User: The target is a DUF4878 domain-containing protein from Fusobacterium.

Target sequence: MKKIFILMILGIFLTSCSNIGKREEITLKEKESLIVLIEDIKNNLQKGETELLEKTLIPSIRNNFAKDEIQNINFSKVNIFNSKPKFLGERATNIVGFNVQSSTIYYEVEYQLKNEEWKIVKFKERRR

Starting nanobody, with both chains numbered sequentially: EVQLVESGGGLVQAGGSLRLSCVASGITLGNNPMAWYRQPPGNERDWVATIADGKTFYADSVKGRFTVSRDNAKNTLYLQMNSLEPEDTATYYCWDLEDDIWGQGTLVTVSS

Here is the predicted structure of the unmutated complex.
Amino acid sequence: MKKIFILMILGIFLTSCSNIGKREEITLKEKESLIVLIEDIKNNLQKGETELLEKTLIPSIRNNFAKDEIQNINFSKVNIFNSKPKFLGERATNIVGFNVQSSTIYYEVEYQLKNEEWKIVKFKERRR
Amino acid sequence: EVQLVESGGGLVQAGGSLRLSCVASGITLGNNPMAWYRQPPGNERDWVATIADGKTFYADSVKGRFTVSRDNAKNTLYLQMNSLEPEDTATYYCWDLEDDIWGQGTLVTVSS
């Protein structure tokens, strides 16, 4: 079974610099756009198409992932399922599961709305 | 308060059957992705089964013997365990992925 790597996210800003242009609430349409994006990524992966996932990852994650990992994974044999996103302002989180045959790996995923587009800004493997 | 409570564990002889229940309170399970895990004595917690998006998935060690299901009218997740073997001895936990909560566990002991 191939692992999906968790990328190490450096730098937690305790006083994130943070609040200019950051809204405490987003519209229903903006929330729905994340749900649609997640489904589109899953559907594309099932067809062997990784481009939407790669574009949705922030560059630091994409650069570490794209070296040898995302492009070489055969996602058509992977069942992907997720919890609904939980929103806090322009951020969201969910849990995404990846099942291949008799193994399942879960990731905690964070999303950020940036310039009217959702990006994946962190993911961490849930061990056990 | 939001809780998952497992029950139905106990002592059973090899070859026997048990049905575990995981009852939710304070939340509605609905179609939440849910999983069963088990922790054998002195060992790490291992994945057993998942129910998500209308599909079920099983670890090799239990495939064909265990069945995960749910009853939304009772807000309950089940694990039907048949043809039990001593290696199935463990504390069994349910996990609600949507709300990211675990139950306290129910002990299953399978004697030879």
């Amino acid at each position: 079974m191939k692992k999906i790597f968790i990328l190490m996210i450096l730098g937690i800003f305790l006083t994130s610099c943070s609040n200019i242009g950051k809204r405490e609430e987003i519209t229903l349409k903006e929330k729905e756009s994340l749900i649609v994006l997640i489904e589109d990524i899953k559907n594309n992966l099932q067809k062997g198409e990784t481009e939407l996932l790669e574009k949705t990852l922030i560059p630091s994650i994409r650069n570490n992932f794209a070296k040898d990992e995302i492009q070489n994974i055969n996602f058509s044999k992977v069942n992907i399922f997720n919890s609904k996103p939980k929103f806090l302002g322009e951020r969201a989180t969910n849990i995404v599961g990846f099942n291949v045959q008799s193994s399942t790996i879960y990731y905690e995923v964070e999303y950020q709305l940036k310039n009217e587009e959702w990006k994946i800004v962190k993911f961490k493997e849930r061990r056990r | 308060e939001v809780q998952l409570v497992e029950s139905g564990g106990g002592l059973v002889q090899a070859g026997g059957s048990l049905r575990l229940s995981c009852v939710a309170s304070g939340i509605t399970l609905g179609n939440n992705p849910m999983a069963w895990y088990r922790q054998p004595p002195g060992n790490e917690r291992d994945w057993v089964a998942t129910i998500a998006d209308g599909k079920t998935f099983y670890a090799d060690s239990v495939k064909g013997r265990f069945t995960v299901s749910r009853d939304n009218a009772k807000n309950t997740l089940y694990l039907q365990m048949n043809s039990l073997e001593p290696e199935d001895t463990a504390t069994y936990y349910c996990w609600d992925l949507e709300d990211d909560i675990w139950g306290q566990g129910t002990l299953v002991t399978v004697s030879s």

Advisor: All structures and binding effects here are computed, not measured.

User: What do P33T in CDR1 and D99N and D100L in CDR3 do?

Advisor: Predicted affinity falls, and the model cannot place the variant reliably. In the parent, Pro33 and Asp99 only graze the target, while Asp100 packs against target Ile95 and forms a salt bridge with Arg126. Leucine cannot supply that charge, which may contribute.

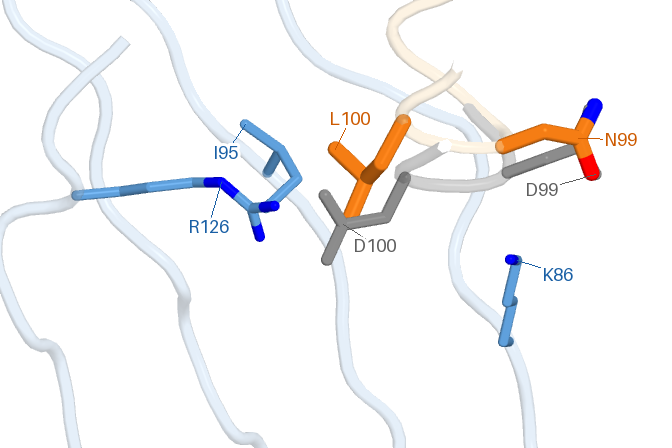
D100L and D99N near target Lys86, Ile95 and Arg126, with old side chains gray, new ones orange and target residues blue. The close-ups each come from a single predicted structure, whose polar contacts are dashed; the description keeps to bonds found in a majority of the models.

User: What about E98F with D99N?

Advisor: The pair ranks lower. Phe98 lies against target Ser83 and Lys84 as Glu98 does, but loses the hydrogen bond to the Lys84 backbone. New contacts, from binder Asn99 to Lys84 and Leu97 to Ser83, apparently do not compensate.

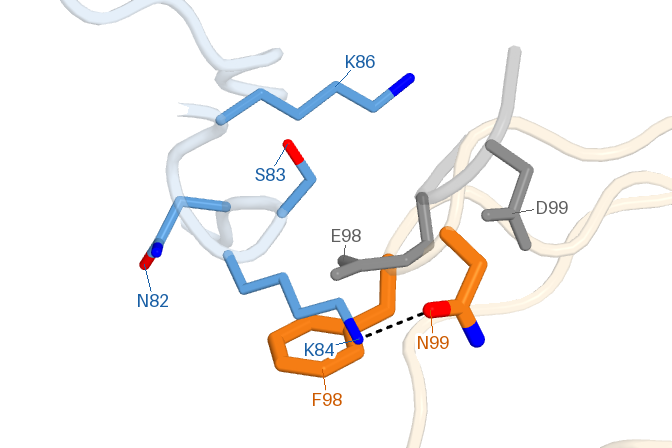
E98F and D99N beside target Ser83, Lys84 and Lys86.

User: And D53Y with F57L, both in CDR2?

Advisor: Computed binding goes down sharply, with no dependable pose. The changes remove Asp53's salt bridge to target Lys42 and the Phe57 ring that rests on target Asn79 and Asn99. Their effects cannot be separated.

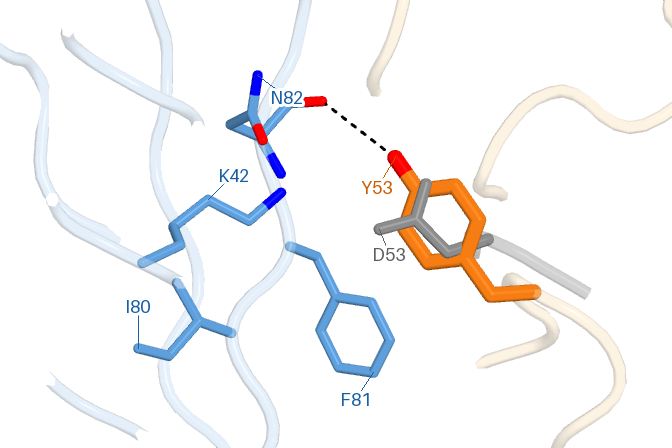
D53Y near target Lys42, Ile80 and Phe81.

User: How does N32I in CDR1 fare alongside E98F and D99N?

Advisor: This variant is less likely to bind than the parent, by the model. Binder Asn32 has no stable target contact, so the contacts do not explain why the CDR3 pair, with Ile32 added, now lacks a reliable pose.

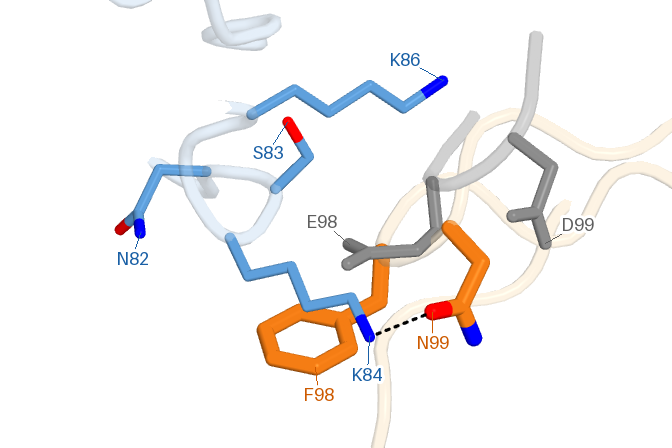
E98F and D99N near target Asn82, Ser83 and Lys84.

User: What happens with F57I and D99A?

Advisor: Predicted affinity falls. Ile57 leans on target Phe81 instead of Asn79 and Asn99. Ala99 gives up a faint contact with target Lys86, and Glu98 loses its packing on Ser83. Either change could be responsible.

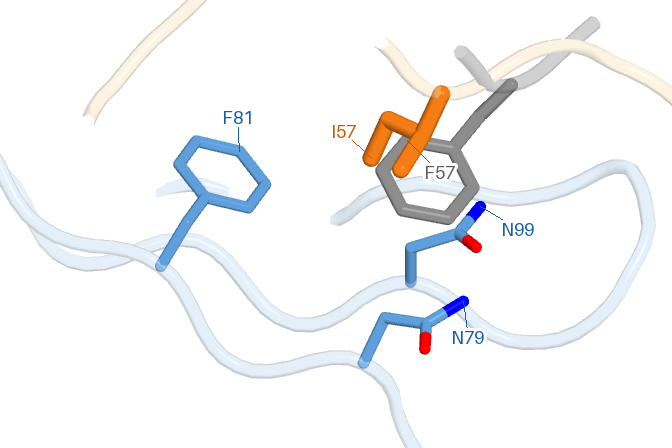
F57I among target Asn79, Phe81 and Asn99.

User: How about P33F with L97R in CDR3?

Advisor: It ranks far lower, and its placement is uncertain. The parent's Leu97 nestles against target Phe81, Ile95 and Tyr106, a hydrophobic patch that probably suits a charged arginine poorly. Phe33 also adds bulk where proline just brushes the target.

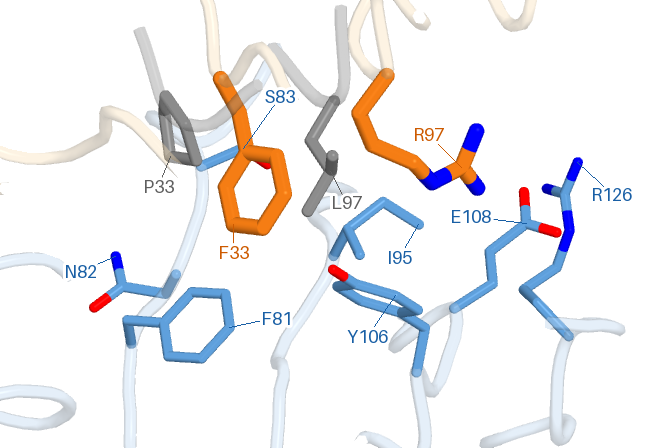
L97R and P33F near target Phe81, Ile95 and Tyr106.

User: What do D53N and E98W do?

Advisor: Predicted affinity rises greatly, and this becomes the parent. Asn53 trades the salt bridge with target Lys42 for hydrogen bonds to Asn79 and the Ile80 backbone. Trp98 spreads over target Asn82, Ser83 and Lys84, and its backbone hydrogen-bonds to that of Lys84. Binder Pro33 now packs on Phe81 and Lys63 bonds to Ser102, while Leu97 gains Ser83 and loses Ile95. Together the changes seem to grip both ends of the stretch around Phe81.

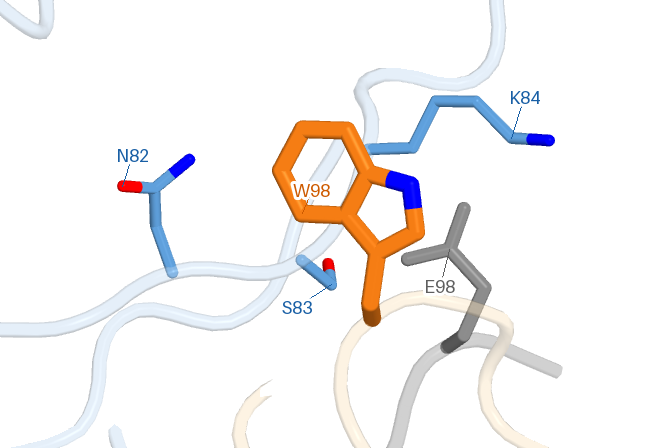
E98W against target Asn82, Ser83 and Lys84.

User: And N31T in CDR1 with W98K?

Advisor: Computed binding goes down steeply, leaving no trustworthy pose. Binder Asn31 has no lasting contact, so Trp98 is the likelier loss. Lysine lacks its broad ring and would bring positive charge near target Lys84.

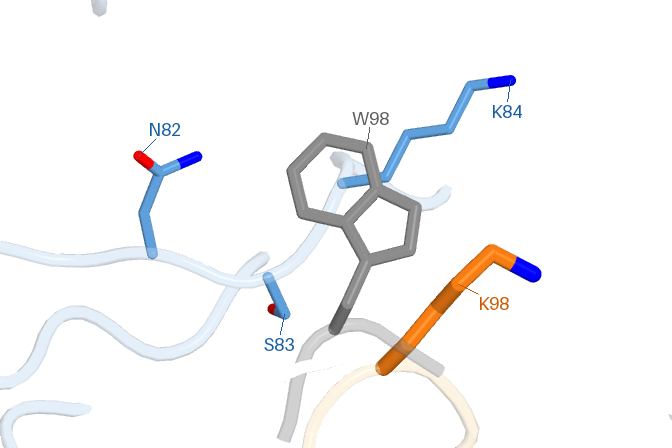
W98K beside target Asn82, Ser83 and Lys84.

User: What about A52I in CDR2 with L97S?

Advisor: The model finds this much less likely to bind and cannot settle on a pose. Ala52 sits against target Phe81 with its backbone bonded to Asn79, so isoleucine may crowd it. Serine would also remove most of Leu97's hydrophobic cover over Phe81 and Tyr106.

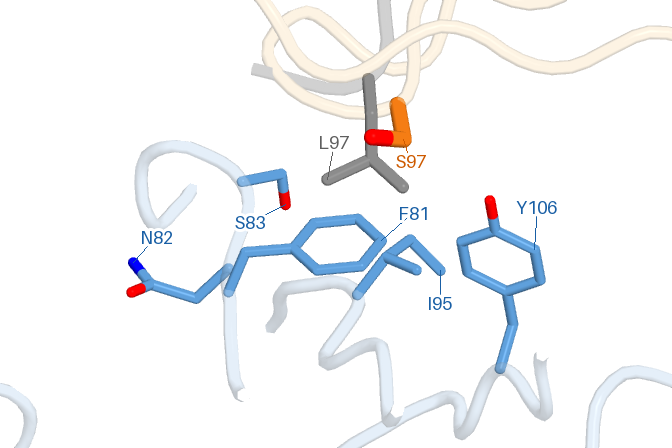
L97S near target Phe81, Ser83 and Tyr106.

User: How do P33L and F57L fare?

Advisor: They rank far lower, without a reliable pose. Pro33's compact ring rests on target Phe81 and may also brace CDR1. Leu57 would alter the contact with target Asn79 and Asn99, offering no polar group in return.

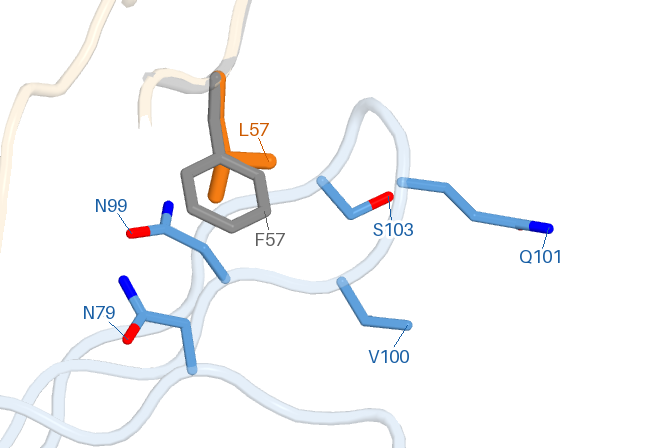
F57L, overlaid on the parent's pose, near target Asn79 and Asn99.

User: What of P33G, A52M and F57Q?

Advisor: Predicted affinity falls a long way, and no firm pose emerges. Glycine removes the proline ring from target Phe81, while methionine may overfill Ala52's place beside it. Any effect of Gln57 near target Asn99 is obscured.

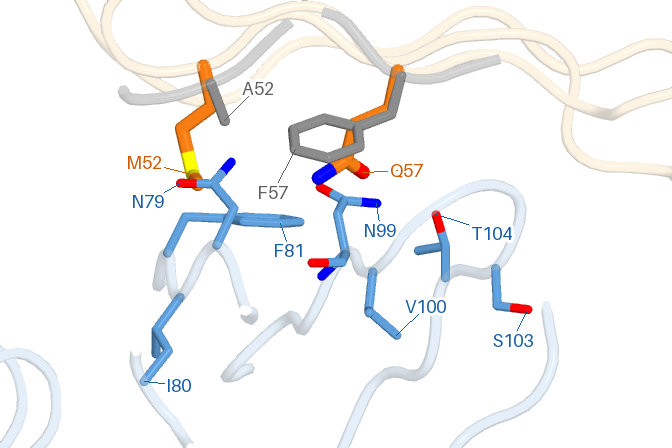
F57Q and A52M, overlaid on the parent's pose, near target Asn79, Phe81 and Asn99.

User: What happens with F57S and D99N?

Advisor: Computed binding goes up, and both changes carry forward. Ser57 replaces ring packing with a hydrogen bond to target Asn99, suggesting that a short polar side chain suits this spot. The binder's own Asn99 hydrogen-bonds to target Lys84, where the parent's aspartate forms a salt bridge. Binder Tyr37 loses a hydrogen bond to Tyr106.

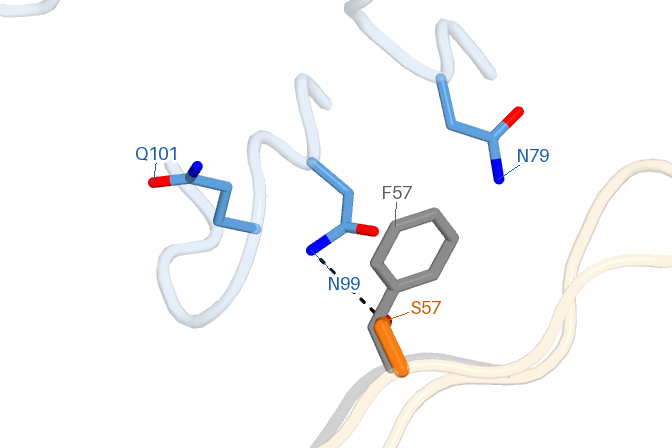
F57S near target Asn79, Asn99 and Gln101.

User: And A52T with L97M?

Advisor: This ranks far lower. Thr52 still contacts target Asn79 and Phe81, Met97 reaches further, to Ile95 and Val96, and Tyr37 regains its bond to Tyr106. However, binder Asn53 loses its hydrogen bonds to Asn79 and Ile80. The larger neighbor at 52 may displace it, costing more than the extra packing returns.

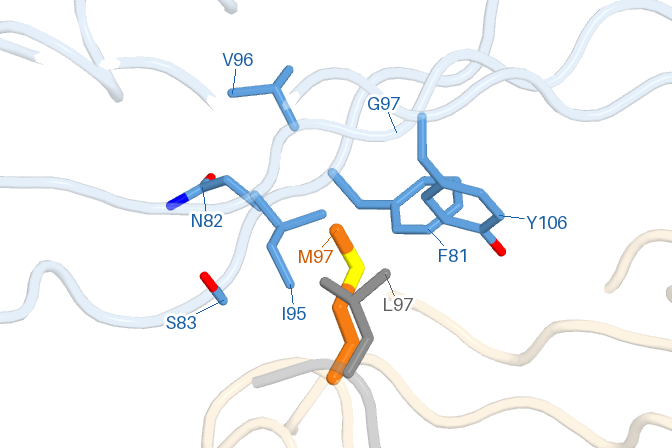
L97M among target Phe81, Ile95, Val96 and Tyr106.

User: What about A52E with W95G and L97A in CDR3?

Advisor: Binding becomes far less likely, by the model, and the pose is unresolved. Shrinking binder Trp95 and Leu97 would strip packing from target Tyr106, while Glu52 would put a charge against hydrophobic Phe81.

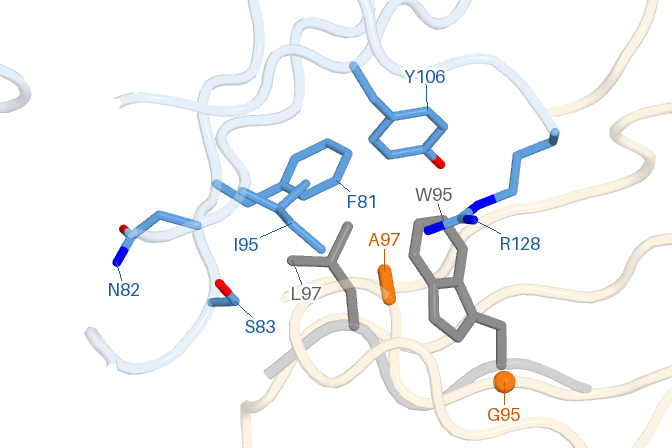
L97A and W95G, overlaid on the parent's pose, near target Phe81 and Tyr106.

User: How do T50I and A59N in CDR2 fare with L97I?

Advisor: Predicted affinity rises, making this the parent. Ile50 keeps threonine's contact with target Phe81 and adds Thr104, plausibly improving the hydrophobic fit. Yet Ile97 retains only Phe81, Asn59 makes no steady contact, Trp47 leaves target Ser103 and Thr104, and Lys63 loses its bond to Ser102. The contacts only partly explain the gain.

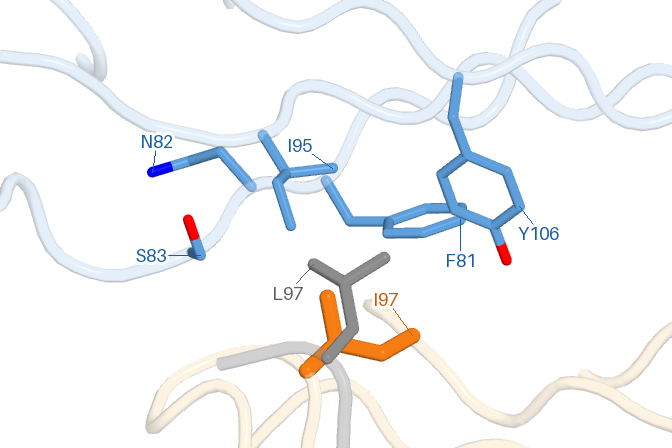
L97I near target Phe81, Ser83 and Tyr106.

User: What do P33L, K55T in CDR2 and I97H do?

Advisor: Computed binding goes down heavily, with no credible pose. Binder Lys55 only skims target Asn79, whereas Pro33 and Ile97 both press on Phe81. Replacing those two, one with a more polar histidine, probably disturbs that packing.

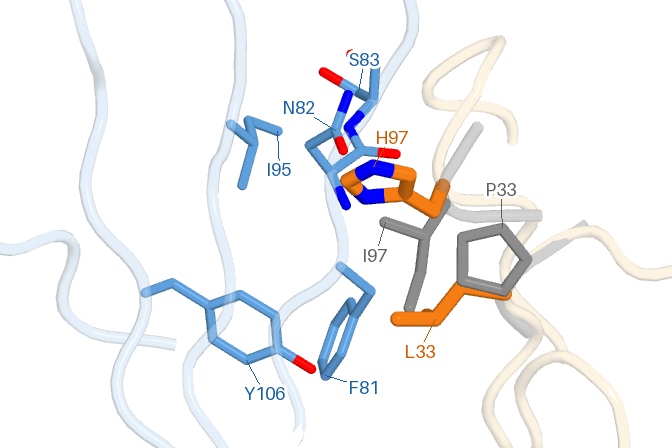
I97H and P33L, overlaid on the parent's pose, near target Phe81 and Asn82.

User: Which design is best overall?

Advisor: The one carrying T50I, D53N, F57S, A59N, L97I, E98W and D99N. It ranks far higher than the start, and its interface is confidently predicted.

Final sequence: EVQLVESGGGLVQAGGSLRLSCVASGITLGNNPMAWYRQPPGNERDWVAIIANGKTSYNDSVKGRFTVSRDNAKNTLYLQMNSLEPEDTATYYCWDIWNDIWGQGTLVTVSS

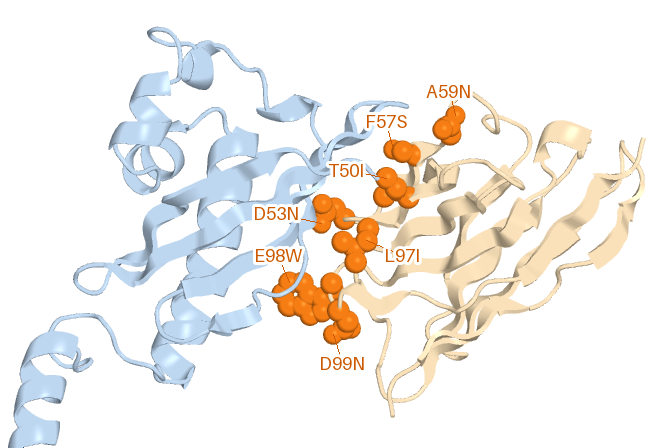
The final complex, target pale blue and binder pale orange, with side chains that differ from the start as orange spheres.

User: What does this target want from a binder?

Advisor: The predictions favor compact hydrophobic side chains around target Phe81: binder Pro33, Ile50, Ala52 and Ile97. They also favor Trp98 across target Ser83 and Lys84, and Trp95 against Tyr106. Small polar residues suit the edge, with Asn53 bonding to target Asn79 and the Ile80 backbone, and Ser57 to target Asn99. Binder Tyr37 and Asp60 add hydrogen bonds to Tyr106 and Ser102, while Asp46 and Asp100 pair with Arg128 and Lys86.

The predictions argue against replacing Pro33, enlarging Ala52, putting polar or tiny residues at 97, or placing lysine at 98. Every trial combines changes, so these preferences are inferences rather than isolated effects.